# Side-chain preferences of a minibinder against a DUF5615 protein

Let us begin with a phenylalanine. It sits on a strand of our target, a DUF5615 domain-containing protein from Hyphomicrobiales, in the middle of a site flanked by helices and dotted with arginines. Facing it is a minibinder of 91 residues, whose variants we compare as a ranked series. Every structure and every effect on binding here is a computer prediction, with nothing measured.

The target sequence: MNFLLDAGVPISVGRTLQEHNHSVIFYPEVLPEKATDLHVCETALRNDAILVAIDGDMRRIANRFGNNPRFDKLSLLHFGCNEALAAKRLTQAMALIEAEWAFKLEKASRRLWFEVTGQYFKTVR

The starting binder: SLEEYAKKYVEEVIKEFYFEIKEGEKMIIAIPAFDEKEDEPRYAVYVRLIKKLKDGSLKTIEKGMEIKGSIDDAIKLQLEFMEKVEKKLNQ

Predicted starting complex, target first:
């Protein structure tokens, strides 16, 4: 799997993904310091990356809020928990995330949509 | 209750994605884990398979809910539920 970390995502999340043998693009590698949320989403699509985000506005854009077809194939891993817990929760969820990715890969029209909180893991297929 | 909380979250997801579901399409919604209470953590694994009908209403084709005492058991059960639900998706 290939991930792009949005700005505010802890480095420990990226390290956890790497420890599970996934590729990670850290924000400064591909984006200016103050890129727009739309620019971040476009960069993720251009790099064939799953966008990793913690910001609620990013989740809304990636869910095609307002019927924006540009992002209907954007895969999202969103954290709705304390940043200090994100890496732990990610480790707990990794098997589920990998199963959702395997499902996504069966059809080009699919995307991964996964939410990690302190209280649940939520997926939509 | 934990069950009521999980059901509320599933309903919120359905509302959020309602207009993206096409007629005849199926959606799987899962709320696999819930880490609460320091002294006795419990995890609700709730899965629902729905289908959007021609009139715009939603039909529940399959659902499952079970409570586990560990996150690892909840994740294993979640994977089993998703696989069983996928097998019931006859195209």
């Amino acid at each position: 799997m290939n991930f792009l970390l949005d700005a505010g995502v802890p480095i420990s999340v990226g390290r956890t993904l790497q420890e599970h043998n996934h590729s990670v693009i850290f924000y400064p590698e591909v984006l200016p310091e103050k890129a727009t949320d739309l620019h971040v989403c476009e960069t993720a699509l251009r790099n064939d990356a799953i966008l990793v985000a913690i910001d609620g506005d990013m989740r809304r854009i990636a869910n095609r809020f307002g019927n924006n077809p540009r992002f209907d194939k954007l895969s999202l891993l969103h954290f709705g928990c304390n940043e200090a817990l994100a890496a732990k929760r990610l480790t707990q969820a990794m098997a589920l995330i990998e199963a959702e990715w395997a499902f996504k890969l069966e059809k080009a029209s699919r995307r991964l949509w996964f939410e990690v909180t302190g209280q649940y893991f939520k997926t939509v297929r | 209750s934990l069950e009521e909380y999980a059901k509320k979250y599933v309903e919120e997801v359905i509302k959020e994605f309602y207009f993206e579901i096409k007629e005849g399409e199926k959606m799987i919604i899962a709320i696999p884990a819930f880490d609460e209470k320091e002294d006795e953590p419990r995890y609700a694994v709730y899965v629902r398979l729905i289908k959007k009908l021609k009139d715009g209403s939603l039909k529940t084709i399959e659902k499952g809910m079970e409570i586990k005492g560990s996150i690892d058991d909840a994740i294993k059960l979640q994977l089993e539920f998703m696989e069983k639900v996928e097998k019931k998706l006859n195209q």

That phenylalanine is the target's Phe121. The binder's first strand runs alongside it, making backbone hydrogen bonds with target Gln119, Thr123 and Arg125. The binder's first helix covers target Trp113, Tyr120, Lys122 and Val124, while its second helix lies against target Gln92, Leu96 and Phe103. Each trial mutates the best design so far, which we call the baseline, and is judged against it.

Trial 1. We change the binder's phenylalanine 19 to glutamate, on the first helix, where the ring has no lasting contact with the target. Predicted affinity is much higher, and this variant becomes the baseline. Glu19 only grazes target Phe65, but binder Glu20 now rests against that ring, and binder Met82 shifts from target Arg125 to Glu100 and Phe103. These contacts hardly explain so large a gain; perhaps an acid suits this arginine-rich site better than an unused hydrophobic ring.

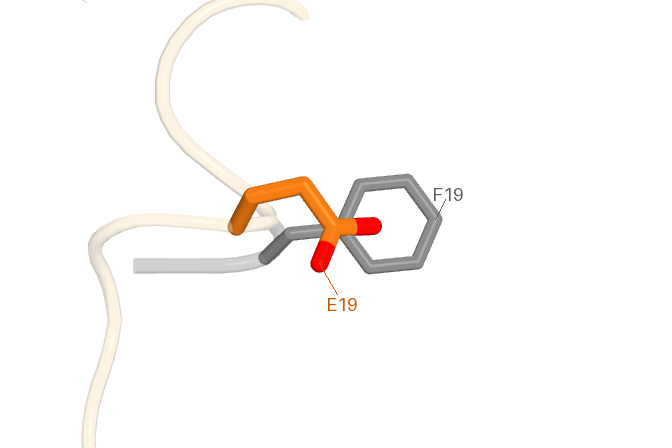
Phenylalanine 19 to glutamate, with the old side chain gray and the new one orange; target residues, blue in the close-ups, are too distant to appear here. These views use one predicted model apiece and draw its polar contacts as dashes; the text follows the consensus of the predictions, so the two can differ.

Trial 2. Two mutations share the first helix: tyrosine 5 to phenylalanine and glutamate 20 to methionine. Tyr5 has no regular partner, while Glu20 leans on target Phe65. The pair ranks far worse. No reliable complex emerges, so we have no new contacts to read and cannot tell which mutation is responsible.

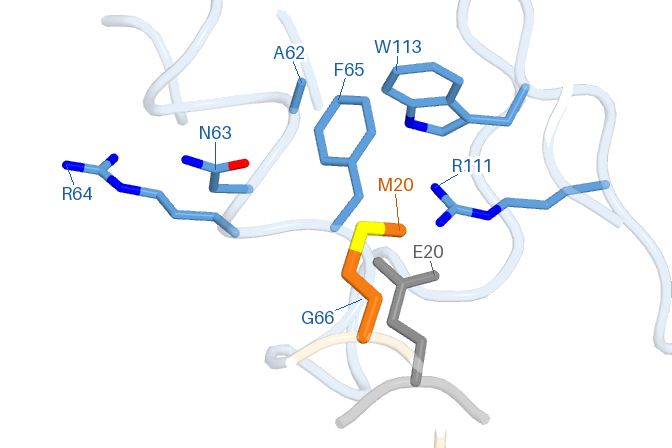
Glutamate 20 to methionine, beside target Asn63, Arg64 and Phe65.

Trial 3. Now take phenylalanine 17 to tryptophan, on the first helix, with alanine 33 to glycine, on the first strand. Phe17 nestles against target Trp113 and Val124, and Ala33 brushes Gln119 and Tyr120. The variant scores far below the baseline, and its placement is uncertain. A crowded ring or a loosened strand could each be the cause.

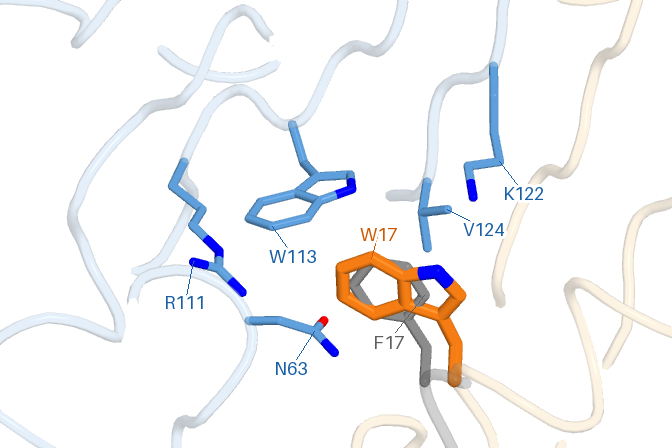
Phenylalanine 17 to tryptophan, with target Trp113, Lys122 and Val124.

Trial 4. This trial combines glutamate 20 to isoleucine with glutamate 86 to tyrosine. Glu20 touches target Phe65. Glu86, on the second helix, lies against target Phe103 and forms salt bridges with Arg110 and Arg125, though it also sits near the like charge of Glu106. The combination is expected to reduce affinity sharply, and it yields no trustworthy binding geometry. Losing the salt bridges is a plausible cost, but we cannot separate it from the change at position 20.

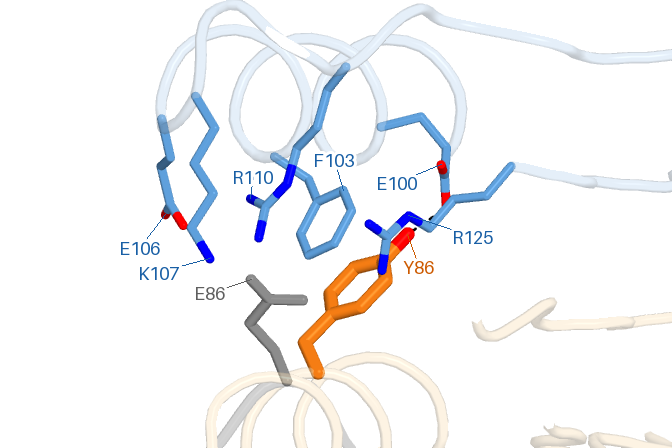
Glutamate 86 to tyrosine, among target Phe103, Glu106, Arg110 and Arg125.

Trial 5. What about phenylalanine 17 to glutamate? This puts a charge in place of the ring that meets target Trp113 and Val124. Predicted affinity is lower. Glu17 does form salt bridges with target Arg59 and Lys122, but the ring's packing is gone, as is the contact between binder Glu20 and target Phe65. Charged groups must shed water to pair up, so the bridges probably fail to repay the lost hydrophobic contact.

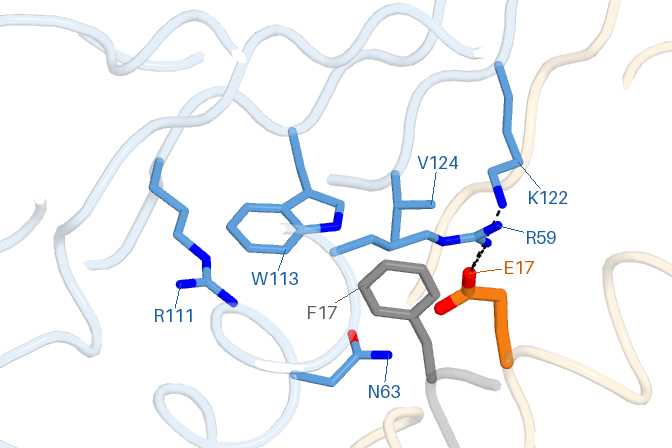
Phenylalanine 17 to glutamate, with target Arg59, Trp113, Lys122 and Val124.

Trial 6. Next door, we change glutamate 16 to isoleucine. The acid reaches from the first helix to form a salt bridge with target Arg59. The mutation is predicted to destabilize the complex severely, and the binder finds no well-defined position. Isoleucine cannot pair with arginine, which suggests that this bridge helps hold the helix in place.

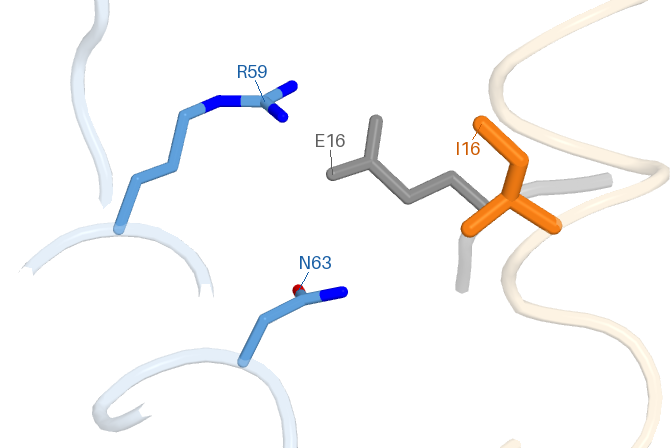
Glutamate 16 to isoleucine, overlaid on the baseline complex near target Arg59 and Asn63.

Trial 7. On the second helix we try isoleucine 75 to leucine, where the original side chain sits against target Leu96 and Phe121. This variant ranks far worse, with no dependable structure to inspect. The two residues have the same size and similar hydrophobicity, so the likely issue is shape: isoleucine branches closer to the backbone and may fit this space better.

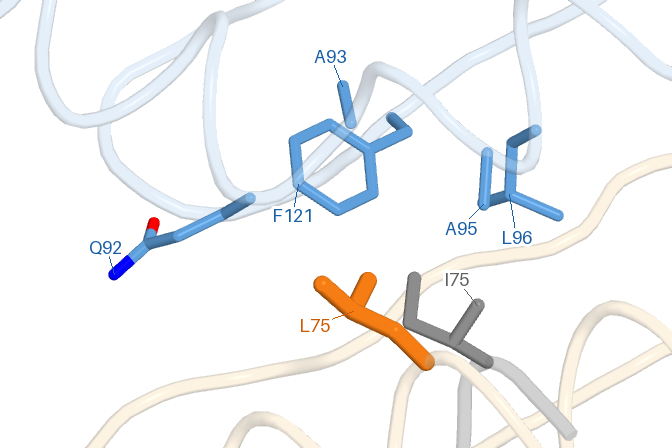
Isoleucine 75 to leucine, facing target Gln92, Leu96 and Phe121.

Trial 8. Here is alanine 33 to glycine by itself, at the strand position that lightly touches target Gln119 and Tyr120. Predicted affinity is much lower, and the arrangement of the complex is unresolved. Such faint contacts do not explain the loss; more likely, glycine makes the pairing strand too flexible. This mutation could account for the result of trial 3, leaving the tryptophan's effect there unknown.

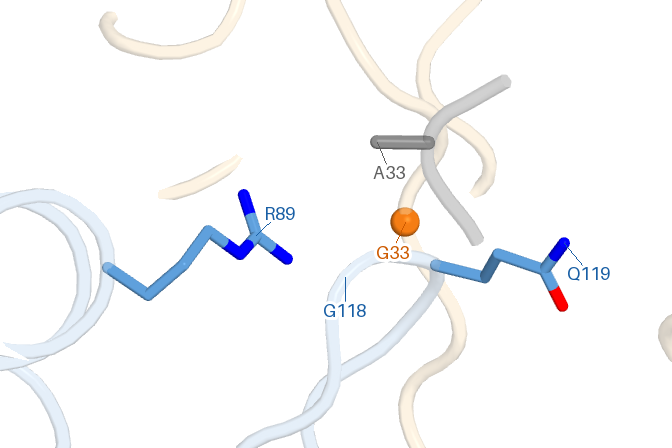
Alanine 33 to glycine, overlaid on the baseline complex near target Arg89, Gly118 and Gln119.

Trial 9. Earlier on the same strand comes methionine 27 to phenylalanine. In the baseline, the methionine just reaches target Val124 and Arg125. The variant scores far below it and cannot be placed with confidence. Perhaps a flexible chain fits where a rigid ring does not, though we have no contacts to confirm that.

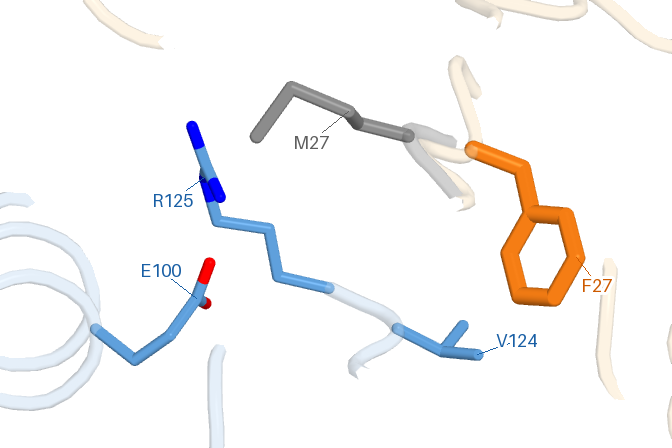
Methionine 27 to phenylalanine, overlaid on the baseline complex beside target Glu100, Val124 and Arg125.

Trial 10. We stay on the strand for isoleucine 29 to tryptophan, replacing a residue in glancing contact with target Thr123. The mutation is expected to reduce affinity. Trp29 presses against Thr123 and makes a backbone hydrogen bond with it. Elsewhere, binder Met82 trades target Phe103 for Arg125, and binder Val13 loses target Lys122. The bulky ring seems to buy its local contact by disturbing the wider fit.

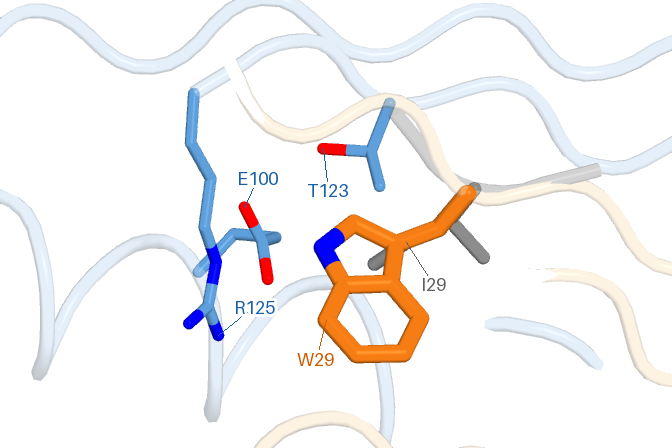
Isoleucine 29 to tryptophan, with target Glu100, Thr123 and Arg125.

Trial 11. At the end of the second helix, we pair glutamate 86 to aspartate with leucine 89 to phenylalanine. Glu86 bridges to target Arg110 and Arg125, and Leu89 skims Lys107 and Arg110. Together they rank far worse. Asp86 keeps target Phe103 and Arg125 but loses Arg110, Phe89 finds no stable partner, and binder Asn90 loses its hydrogen bond to target Lys107. The shorter acid may lack reach, although the new ring could also be at fault.

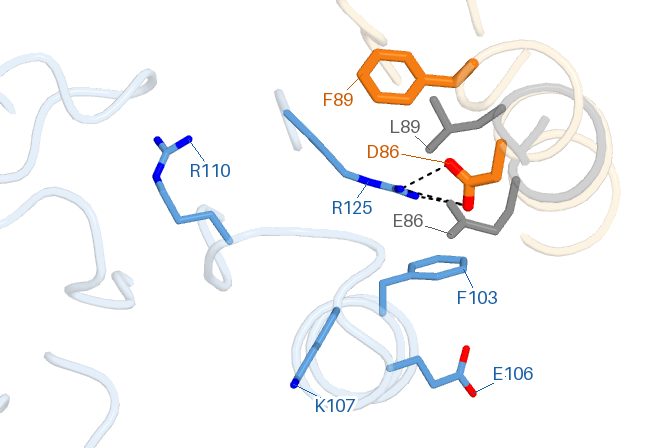
Glutamate 86 to aspartate and leucine 89 to phenylalanine, near target Phe103, Lys107, Arg110 and Arg125.

Trial 12. We return to the strand for isoleucine 29 to leucine, where the old residue only grazes target Thr123. The change is predicted to destabilize the complex greatly, leaving no clear binding mode. Both tryptophan and leucine lack isoleucine's branch at the beta carbon, a feature that favors strands. That may matter here, though it does not tell us why leucine fares worse than tryptophan.

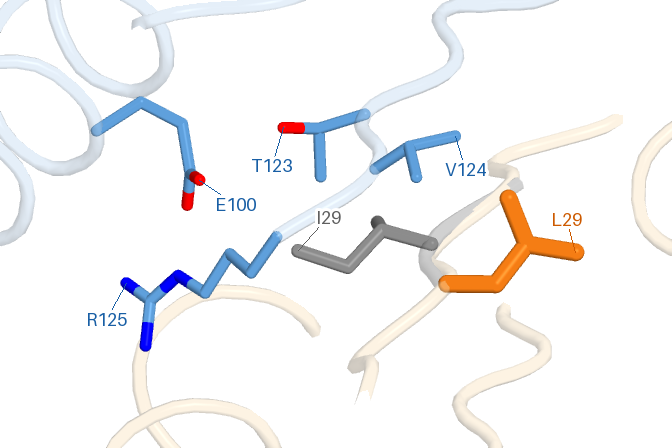
Isoleucine 29 to leucine, alongside target Thr123, Val124 and Arg125.

Trial 13. Consider isoleucine 71 to glutamine with glutamate 86 to tryptophan, at opposite ends of the second helix. Ile71 rests on target Gln92, while Glu86 meets Phe103, Arg110 and Arg125. Predicted affinity is far lower, and no convincing complex forms. One mutation removes a hydrophobic side chain and the other a paired charge, so either might be costly.

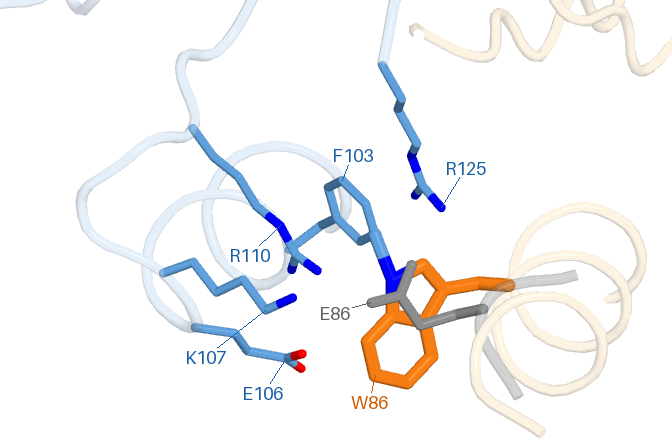
Glutamate 86 to tryptophan, among target Phe103, Arg110 and Arg125.

Trial 14. The mutation is methionine 82 to tyrosine, on the second helix, where the methionine lies against target Glu100 and Phe103. It scores far below the baseline, with the binder's position left in doubt. We have seen Met82 switch partners between variants, and a stiff aromatic ring may be unable to adjust in that way.

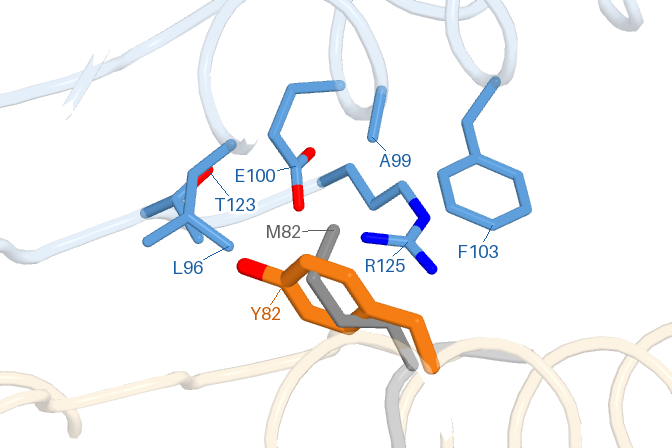
Methionine 82 to tyrosine, overlaid on the baseline complex near target Leu96, Glu100, Phe103 and Arg125.

Trial 15. Now we change isoleucine 71 to asparagine, altering only the residue that contacts target Gln92. This is expected to reduce affinity substantially, and the modelled interface is too uncertain to interpret. A polar neighbor need not call for a polar partner: isoleucine may be using the carbon stem of Gln92, or supporting a helix that asparagine would weaken.

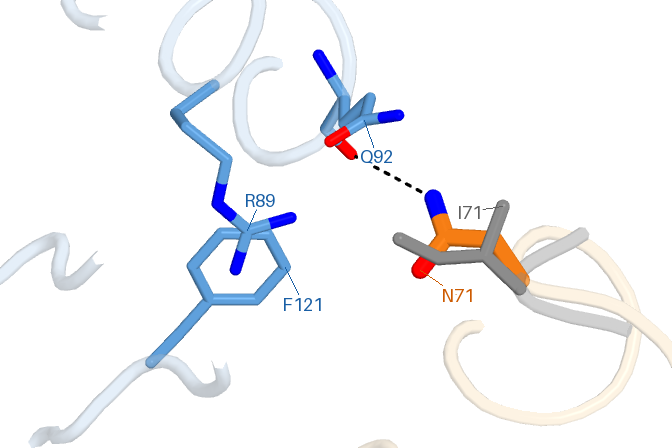
Isoleucine 71 to asparagine, with target Arg89, Gln92 and Phe121.

Trial 16. In the middle of the first strand, we try isoleucine 31 to leucine. The isoleucine makes only marginal contact with target Tyr120 and Phe121. The variant ranks better and becomes the baseline, carrying Glu19 with it. Leu31 settles against target Tyr120 and Lys122, probably because its branch lies farther from the backbone. Binder Tyr9 gains packing with target Gln119, binder Glu16 a salt bridge to Lys122, and binder Phe34 a backbone hydrogen bond to Arg89. Binder Ile75, however, loses its contacts with Leu96 and Phe121.

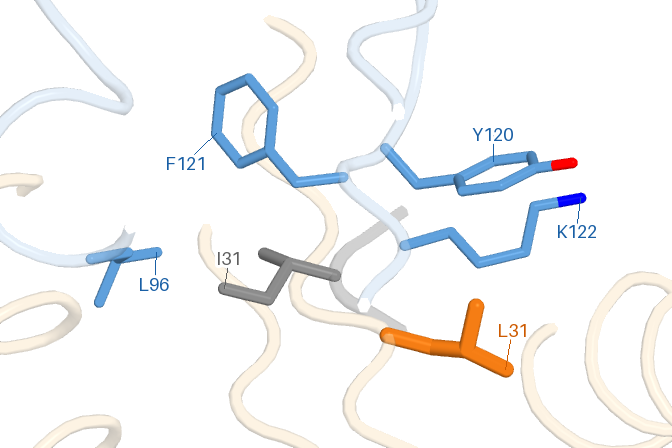
Isoleucine 31 to leucine, beside target Tyr120, Phe121 and Lys122.

Trial 17. We combine tyrosine 9 to glutamine with proline 32 to isoleucine. On the first helix, Tyr9 lies against target Gln119 and Tyr120 and hydrogen-bonds to the former. On the strand, Pro32 meets target Phe121 through packing and a backbone hydrogen bond. The pair is expected to enhance affinity greatly, and both mutations join the baseline. Gln9 contacts Tyr120 and hydrogen-bonds to Lys122, while Ile32 keeps the proline's interactions. Binder Tyr5 now reaches target Tyr120, and binder Phe34 spreads onto Arg89 and Gly118, although some polar contacts disappear, including the bridge from Glu16 to target Lys122. Isoleucine suits a strand better than proline, and glutamine may suit the lysine, but we cannot divide the credit.

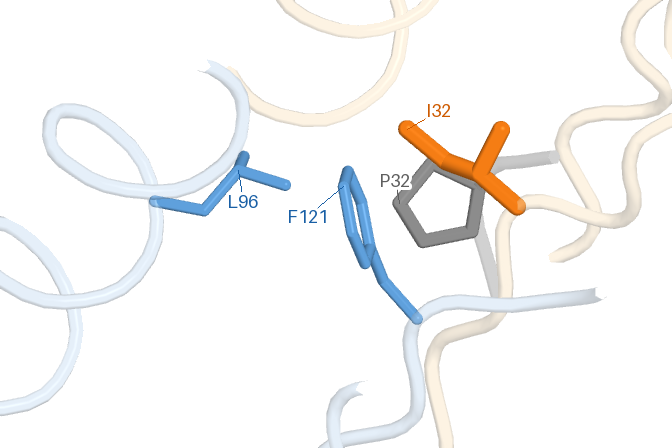
Proline 32 to isoleucine, next to target Leu96 and Phe121.

Trial 18. Here we reverse a charge, with glutamate 20 to lysine. In this baseline, Glu20 lies against target Asn63 and Arg64 and hydrogen-bonds to the backbone of Arg64 and Phe65. Predicted affinity is essentially unchanged, so the baseline keeps glutamate. Lys20 hydrogen-bonds to the backbone of target Asn63 and touches both that residue and Gly66. Apparently a long polar side chain of either charge can find a partner along this stretch.

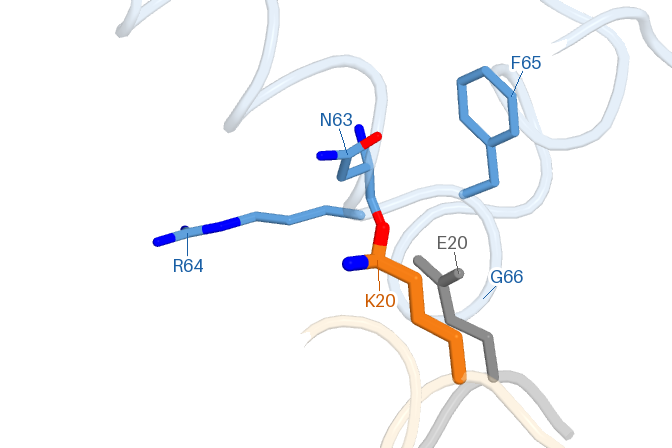
Glutamate 20 to lysine, along target Asn63, Arg64, Phe65 and Gly66.

The best design overall comes from trial 17. It carries tyrosine 9 to glutamine, phenylalanine 19 to glutamate, isoleucine 31 to leucine and proline 32 to isoleucine. It ranks far better than the start, and its interface is predicted with confidence.

Its sequence: SLEEYAKKQVEEVIKEFYEEIKEGEKMIIALIAFDEKEDEPRYAVYVRLIKKLKDGSLKTIEKGMEIKGSIDDAIKLQLEFMEKVEKKLNQ

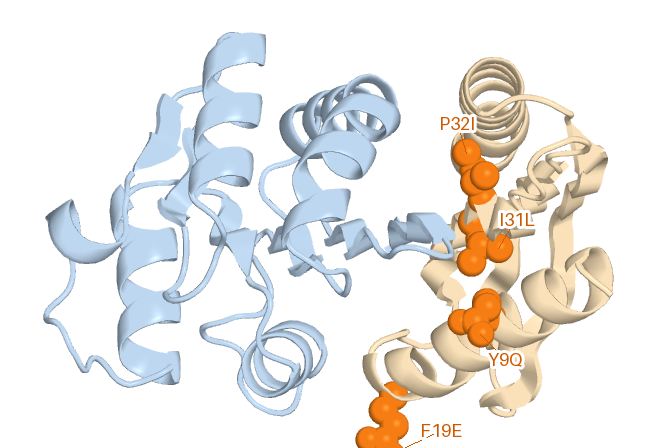
The whole final complex, with the target pale blue, the binder pale orange and the side chains that differ from the start as orange spheres.

So what does this target want from a binder? The predictions favor a well-formed strand whose backbone, at binder positions 28, 30, 32 and 34, pairs with target Arg125, Thr123, Phe121 and Gln119. Along it, they prefer methionine at 27, isoleucine at 29, leucine at 31 and alanine at 33. Isoleucine at 32 is favored together with glutamine at 9.

On the binder's first helix, they favor an acid at 16 for target Arg59, phenylalanine at 17 for target Trp113 and Val124, and glutamate over phenylalanine at 19. Position 20 accepts either charge. On the second helix, they favor isoleucines at 71 and 75 and a flexible methionine at 82. Glutamate at 86, facing target Arg125, also looks worth keeping, though it is only ever changed alongside another residue.

Finally, the predictions argue against glycine in the pairing strand, against aromatic bulk at 27, 29 or 82, and against trading hydrophobic packing for polar groups at 17 or 71. Even isoleucine and leucine should be treated as distinct choices: the same swap is predicted to stabilize the complex at 31 and to destabilize it severely at 29 and 75.